# Fitting a nanobody to a strand and a helix

An exposed strand beside a charged helix poses a mixed chemical problem. Backbone groups need hydrogen bonds, nonpolar side chains need cover, and charges need partners to replace the water they shed. Such a site, on a HIT domain-containing protein from the Parcubacteria group, was the target for a 124-residue nanobody.

Target sequence: MDKEKTAKYVDPNNARPGHAYEGVIKAIAEEKVCPFCPEQLANFHKQPVEIDGIYWLATKNQYPYTCVRHHLLLIHKAHIEHVEELSPEAWVELKEIITKLNRGREIAGGTFMLRFGETTYTGASVTHLHAHIIQSDPDHERYREPKSMPGVIARVG

Starting nanobody: QVQLVESGGGLVQTGDSLRLSCAASGRTAPIKQMGWFRQAPGKERELVAAITAPGDKTYYADFAKGRFTISRDNAKNMLYLRMSSLKPEDTAVYYCAAARFYTTTPDEPYYDYWGQGTQVTVSS

The predicted pose of the binder on its target:
Amino acid sequence: MDKEKTAKYVDPNNARPGHAYEGVIKAIAEEKVCPFCPEQLANFHKQPVEIDGIYWLATKNQYPYTCVRHHLLLIHKAHIEHVEELSPEAWVELKEIITKLNRGREIAGGTFMLRFGETTYTGASVTHLHAHIIQSDPDHERYREPKSMPGVIARVG
Amino acid sequence: QVQLVESGGGLVQTGDSLRLSCAASGRTAPIKQMGWFRQAPGKERELVAAITAPGDKTYYADFAKGRFTISRDNAKNMLYLRMSSLKPEDTAVYYCAAARFYTTTPDEPYYDYWGQGTQVTVSS
Repeated sequence: MDKEKTAKYVDPNNARPGHAYEGVIKAIAEEKVCPFCPEQLANFHKQPVEIDGIYWLATKNQYPYTCVRHHLLLIHKAHIEHVEELSPEAWVELKEIITKLNRGREIAGGTFMLRFGETTYTGASVTHLHAHIIQSDPDHERYREPKSMPGVIARVG
Repeated sequence: QVQLVESGGGLVQTGDSLRLSCAASGRTAPIKQMGWFRQAPGKERELVAAITAPGDKTYYADFAKGRFTISRDNAKNMLYLRMSSLKPEDTAVYYCAAARFYTTTPDEPYYDYWGQGTQVTVSS
């Protein structure tokens, strides 16, 4: 499909198959709206906004990955899709918000991940630029299962 | 930079009322939220109450509900805490704090600016 003729806000191919999230992403795709734009966020995301900044919102992920202790979303308020569209001021604010979240939730270690651009390459389900703070849960029962591959797994394409 | 100066602390008796004031001065990024915290001897600093800059939303710790009232005067850049029905366990240093961002989690790490504190002592 010619991308100039169709706005793409979500990518159902990147939603985990058979998970409740897959059904949600498919329904959003049919509505042809961006679920992370400010005018739509409350319709699709029921977790409270933990920090409301100038450029970023911080909130819990409504559909966290398996084996997480924390899974936070940092959603850019304006709809942008590429990392080079971030202003220097947005980057400074992002660092400040990460610092506040890490201290407030006592996150001693974790992964910061920001997927950008075409979802074919990134594994992102939503094109609207957002980042993740992810802390695994080493006490999760999967860490004790024989032959399991414990840990938090996120596709990058 | 924002500077915060508390006043109105002192020695009172159980059952008394007291109003704390916090004067905010300086010119920096807009303040979105303010709060009162307290720290009793040997304890960690804890939230008492918080208020958004427009004054439209407030939060109170459980121990403060029904006894304490937070309010703002934006024209004078003042924050207030009216404390009534004071108890000995309310004895603490009370701090004014301000945050550059709104937060639904009014925990200490989310606040950017802090006053020096004012002592409140409630005798039996």

All structures and changes in binding here were predicted, not measured. Numbering runs sequentially along each chain, without an antibody scheme, and residues belong to the nanobody unless labelled as the target's.

Initially, CDR3 lay along target residues V49 to G53 and reached across to the helix bearing target E96 and K100. Each mutant was compared with its parent, the best design so far, and only an improvement was carried forward.

## Between strand and helix

Carrying F101→G/T104→P, the nanobody was predicted to attach far less firmly. F101 had rested against target I51, G53, E93 and K100, while T104 hydrogen-bonded to the strand backbone. No reliable pose emerged, plausibly because glycine offers no side chain to pack and proline cannot donate a hydrogen bond.

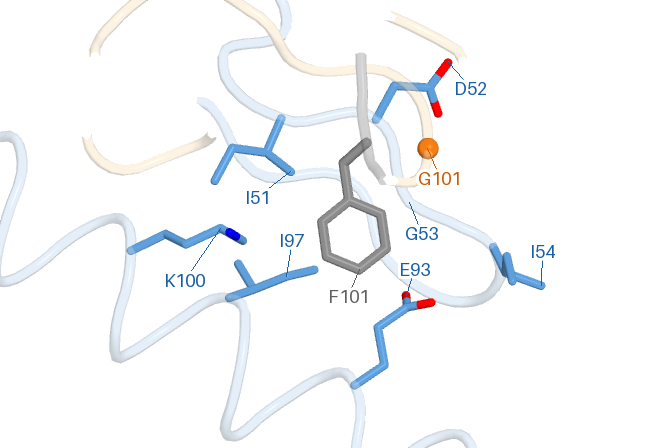
F101→G overlaid on the parent's pose, with the old side chain gray, the new residue orange and target residues, including I51 and K100, blue. These views use one predicted model apiece and draw its polar contacts as dashes; some don't hold up in repeat predictions, and the text doesn't count them.

For predicted binding, F101→L/D112→A was a large step backward. It replaced the ring over target I51 and removed the carboxylate paired with target K100. The mutant could not be placed with confidence, and either mutation might have been responsible.

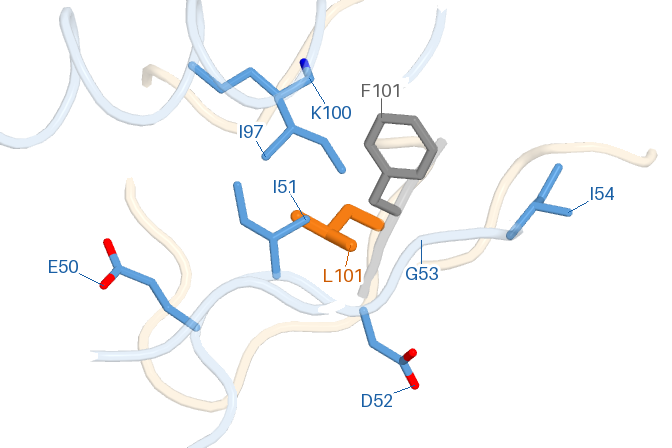
F101→L overlaid on the parent's pose, near target I51, G53 and K100.

In the F101→Y/D107→Q mutant, modelled recognition was far better. Tyrosine kept phenylalanine's packing and added a hydrogen bond to target E96, while Q107 settled against target G104, where aspartate had made no steady contact. Nearby, Y102 and T104 gained contacts with target V49, and Y110 traded packing on target G104 for target E50. Both mutations may have helped, and both entered the new parent.

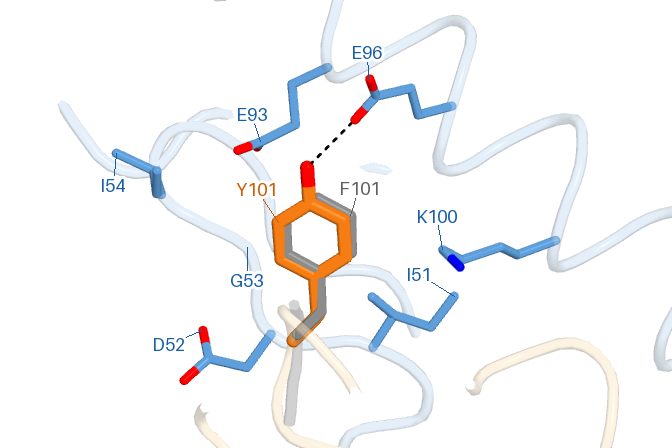
F101→Y among target I51, E93, E96 and K100.

## CDR1 and CDR2

With K32→R/G55→S in place, predicted binding fell. Neither position touched the target steadily before or after, so the contacts did not explain the decline.

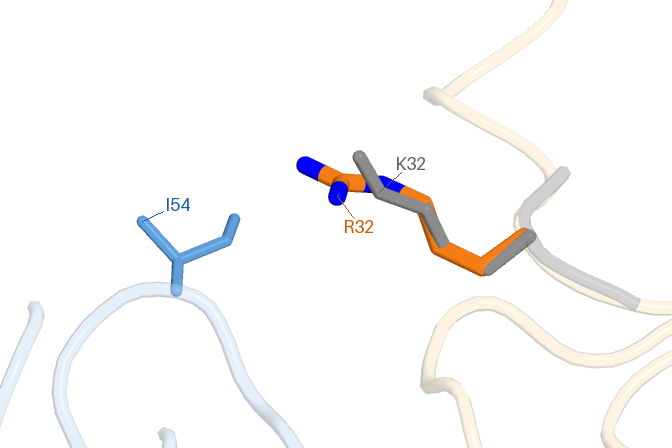
K32→R shown with target I54.

## Along the CDR3 contact surface

Calculations indicated that Y102→S/P109→L strongly disfavored complex formation. Serine kept the backbone hydrogen bond to target D52 but lost tyrosine's packing on target V49 and D52. Leucine touched target R103 but lost proline's contact with target G104. These losses need not have been the cause, since leucine's bulk or serine's flexibility could also have unsettled the loop.

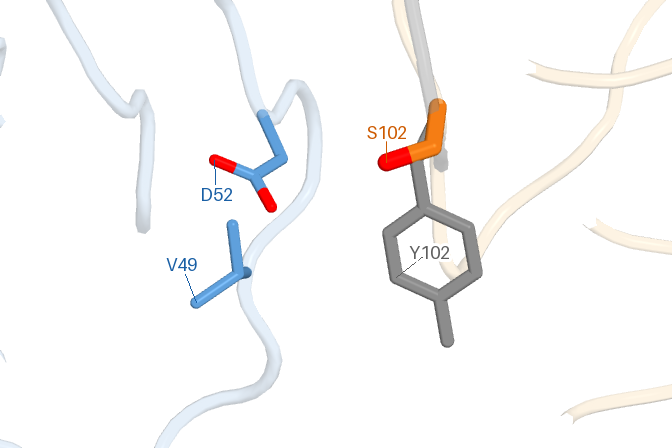
Y102→S beside target V49 and D52.

The Y110→D/D112→E mutant was expected to associate far less readily than its parent. Y110 had hydrogen-bonded to target E50 and packed against target E50, I51, K100 and L101, while D112 paired with target K100. No dependable pose remained. Glutamate preserved the charge at 112, so the likelier problem was exchanging a ring for a short acid near target E50.

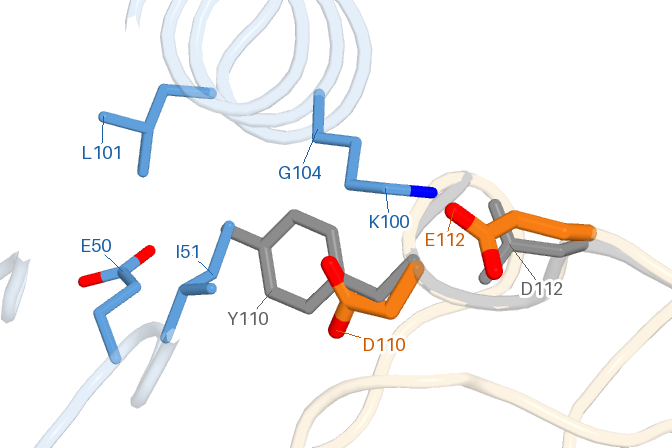
Y110→D/D112→E overlaid on the parent's pose, near target E50, I51 and K100.

With T104→V/D112→S, the nanobody was predicted to hold on much more weakly, and its placement was uncertain. Valine resembles threonine in shape but lacks the hydroxyl that had bonded to the backbone of target V49. Serine, being neutral, could not replace the salt bridge to target K100.

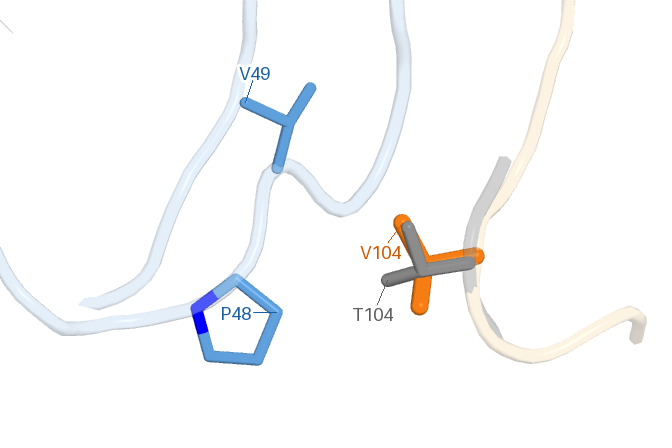
T104→V beside target P48 and V49.

T103→K/Y110→Q was a major setback for computed binding, leaving no convincing pose. Lysine was probably too long to reproduce threonine's hydrogen bond to the backbone of target E50, and glutamine lacked the broad ring that had covered target I51.

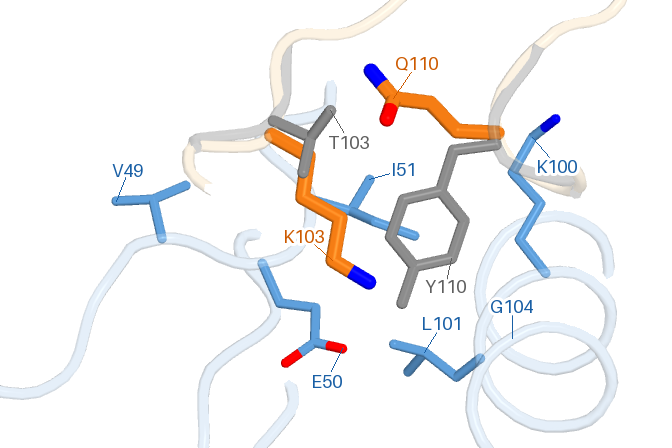
T103→K/Y110→Q overlaid on the parent's pose, near target E50, I51 and K100.

Predicted recognition was poorer in the R100→N/T105→S mutant. Asparagine gave up the salt bridge to target E96, which may have outweighed any relief from moving a positive charge away from target K100. Position 105 only grazed the strand either way, but Y102 and T104 each lost a contact with target V49.

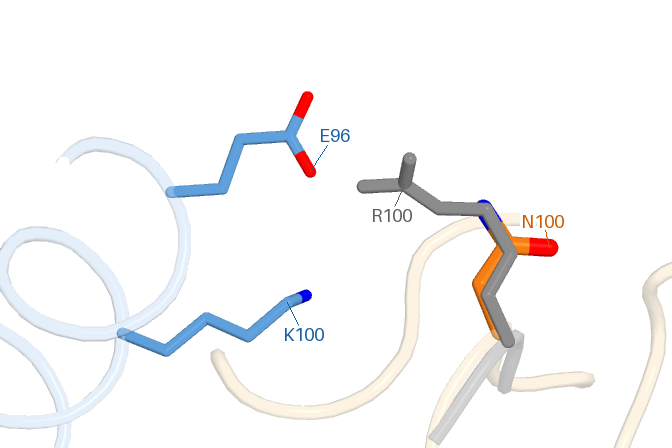
R100→N with target E96 and K100.

With Y102→R/P109→A in place, predicted binding rose, making this the new parent. R102 kept the backbone bond to target D52, and A109 still touched target R103. Yet their predecessors' packing on target V49, D52 and G104 disappeared, as did T104's backbone-to-backbone bond with target V49. The contacts did not explain the gain, though arginine's charge may have suited the acidic strand.

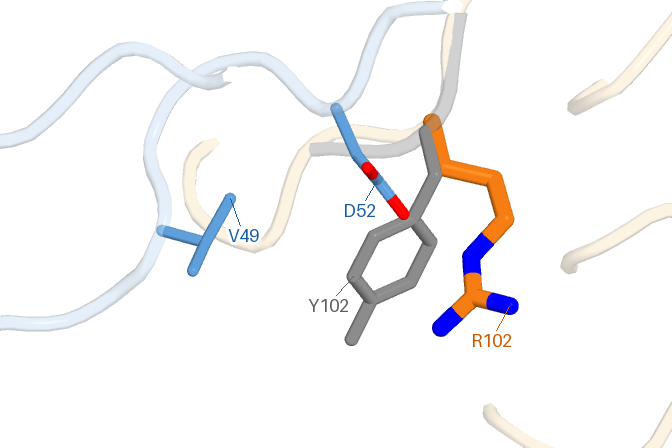
Y102→R beside target V49 and D52.

By calculation, R102→T/Y110→I weighed heavily against complex formation, and no trustworthy pose was found. R102 had bonded to target D52 through its backbone, which threonine could in principle also do. Suspicion therefore fell more on isoleucine, which is nonpolar and cannot supply tyrosine's hydrogen bond to target E50.

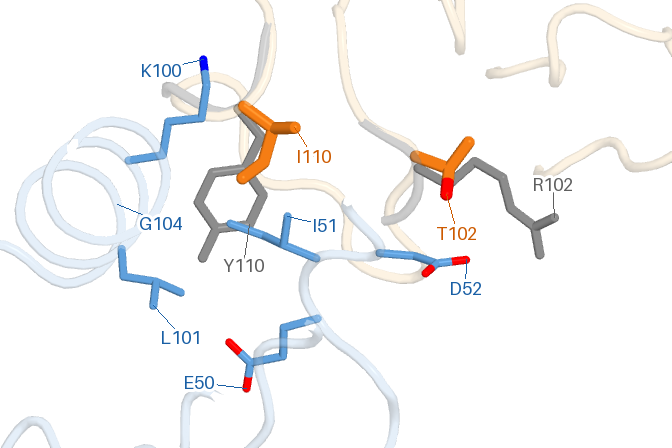
R102→T/Y110→I with target E50, I51, D52 and K100.

The Y101→N/Y110→L mutant associated far less readily in the model and had no well-defined position. Both tyrosines had covered target I51 and K100, with Y101 bonding to target E96 and Y110 to target E50. Removing both rings probably stripped too much from this shared patch.

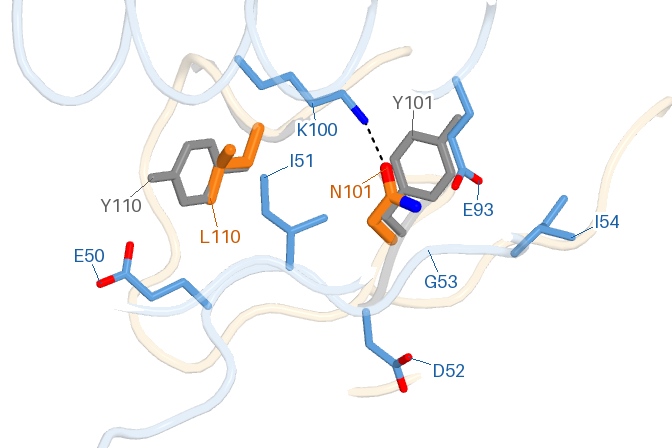
Y101→N/Y110→L around target E50, I51, G53 and K100.

## The acidic strand and its surroundings

Carrying K32→R/Y101→V, the nanobody was predicted to attach more firmly, and this mutant became the parent. Valine kept the packing on target I51, G53 and K100 but lost contact with target E93 and E96. Where K32 had had no steady partner, R32 formed a salt bridge with target D52 and hydrogen bonds to the backbone of target D52 and G53, despite the nearby positive charge of target K77. R102 also gained packing and a salt bridge with target D52. Since K32→R had made no steady contact in the earlier mutant, the smaller valine may have opened room for it.

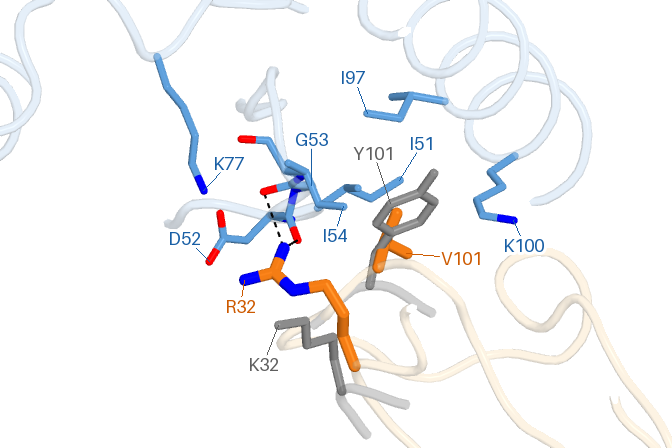
K32→R/Y101→V near target I51, D52, G53 and K77.

In terms of predicted binding, P30→T/T103→I was a large loss. T30 gave up proline's packing on target I54, and I103 merely brushed target E50 instead of bonding to its backbone. R32 lost its bonds to target D52 and G53. New contacts, from R32 to target I54 and from T104 and T105 to target E50, apparently did not compensate.

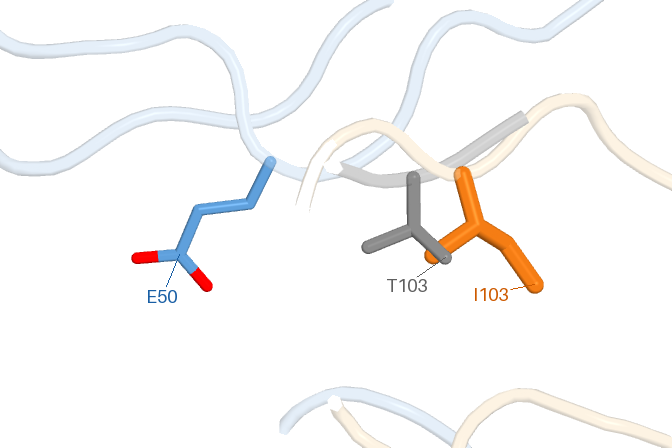
T103→I beside target E50.

In the Q107→T/Y110→D mutant, computed recognition was far poorer, with no reliable pose. Q107 had rested on target G104, and Y110 had bonded to target E50 while covering target I51 and K100. Aspartate at 110 again probably combined lost packing with charge repulsion.

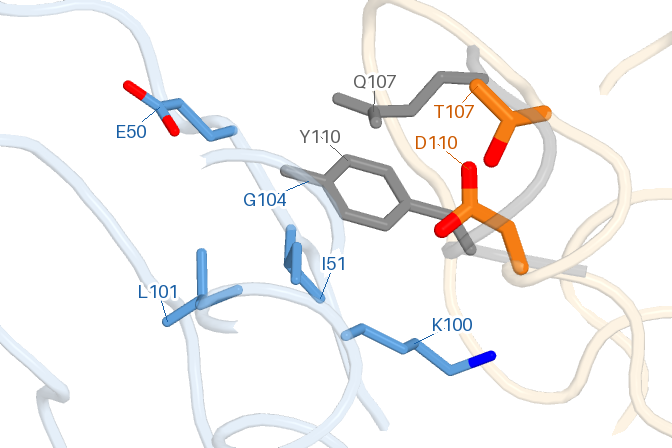
Q107→T/Y110→D with target E50, I51, K100 and G104.

With R32→K/T103→V, modelled binding fell sharply. Lysine only skimmed target G53 and I54, losing arginine's bonds, while valine lost the hydrogen bond to the backbone of target E50. R102 also stopped packing on target D52. Preserving charge at one position and shape at the other was apparently not enough.

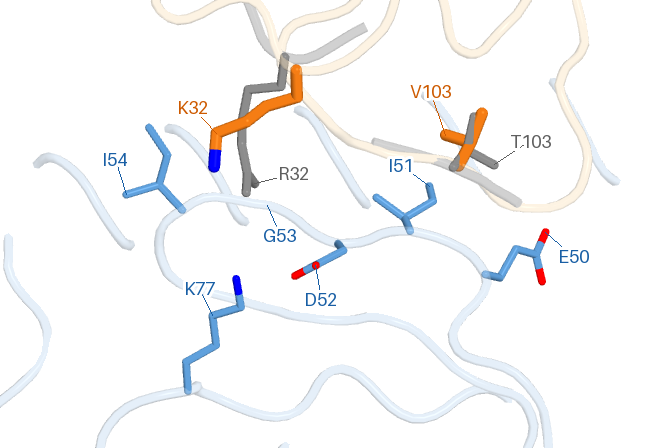
R32→K/T103→V along target E50, D52, G53 and I54.

Calculations indicated that T103→Y/T104→K made the complex much less favorable. The threonines had bonded to the backbone of target E50 and V49, respectively. Their replacements were probably too long for such close approaches, though no pose was secure enough to show it.

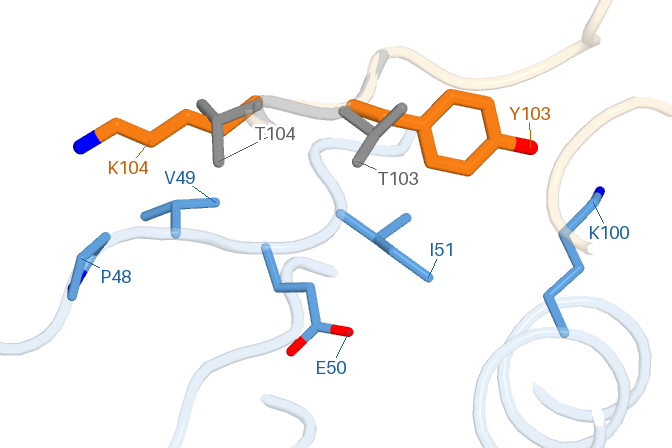
T103→Y/T104→K near target V49, E50 and I51.

The R32→K/R102→I mutant was predicted to associate less readily. I102 kept the backbone bond to target D52, but both salt bridges to that residue vanished, and K32 only grazed target G53 and I54. Q107 gained a hydrogen bond to the backbone of target G104 and Y110 packed against target L101, perhaps softening the loss.

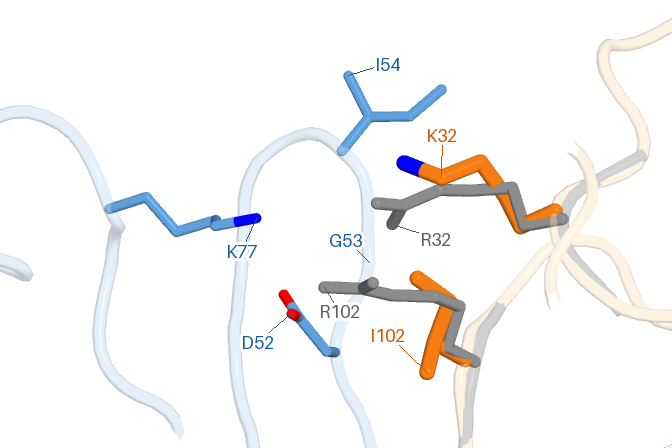
R32→K/R102→I with target D52, G53, I54 and K77.

## What this target wants

The best design carried K32→R/F101→V/Y102→R/D107→Q/P109→A. It was predicted to bind far better than the starting nanobody, with moderate confidence in the modelled interface.

Final nanobody: QVQLVESGGGLVQTGDSLRLSCAASGRTAPIRQMGWFRQAPGKERELVAAITAPGDKTYYADFAKGRFTISRDNAKNMLYLRMSSLKPEDTAVYYCAAARVRTTTPQEAYYDYWGQGTQVTVSS

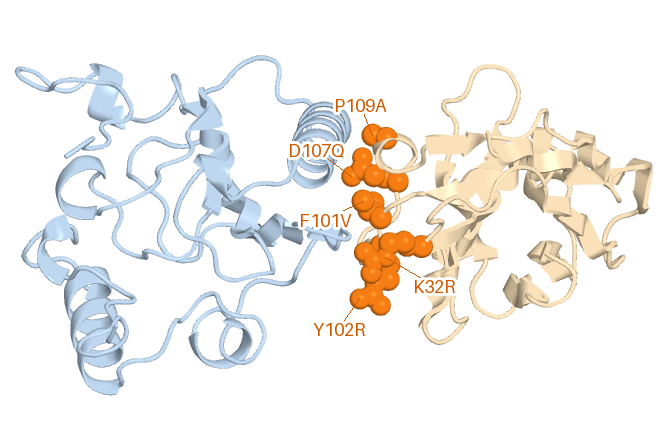
The whole final complex, with the target pale blue, the nanobody pale orange and side chains that differ from the start as orange spheres.

Because mutations came in pairs, preferences at single positions remain inferences. Along the strand, the predictions favored threonines at 103 and 104 to bond with the target backbone, and arginines at 32 and 102 around target D52, with P30 against target I54. Between strand and helix, they favored tyrosine at 110 for both packing and a hydrogen bond to target E50. Position 101 needed a side chain to cover target I51, and valine sufficed alongside R32. On the helix, they favored R100 opposite target E96 and D112 opposite target K100, with neutral Q107 and small A109 nearby.

The predictions argued against replacing Y110 or D112, putting nonpolar or bulky residues at 103 and 104, and substituting lysine for R32 once it had engaged the strand.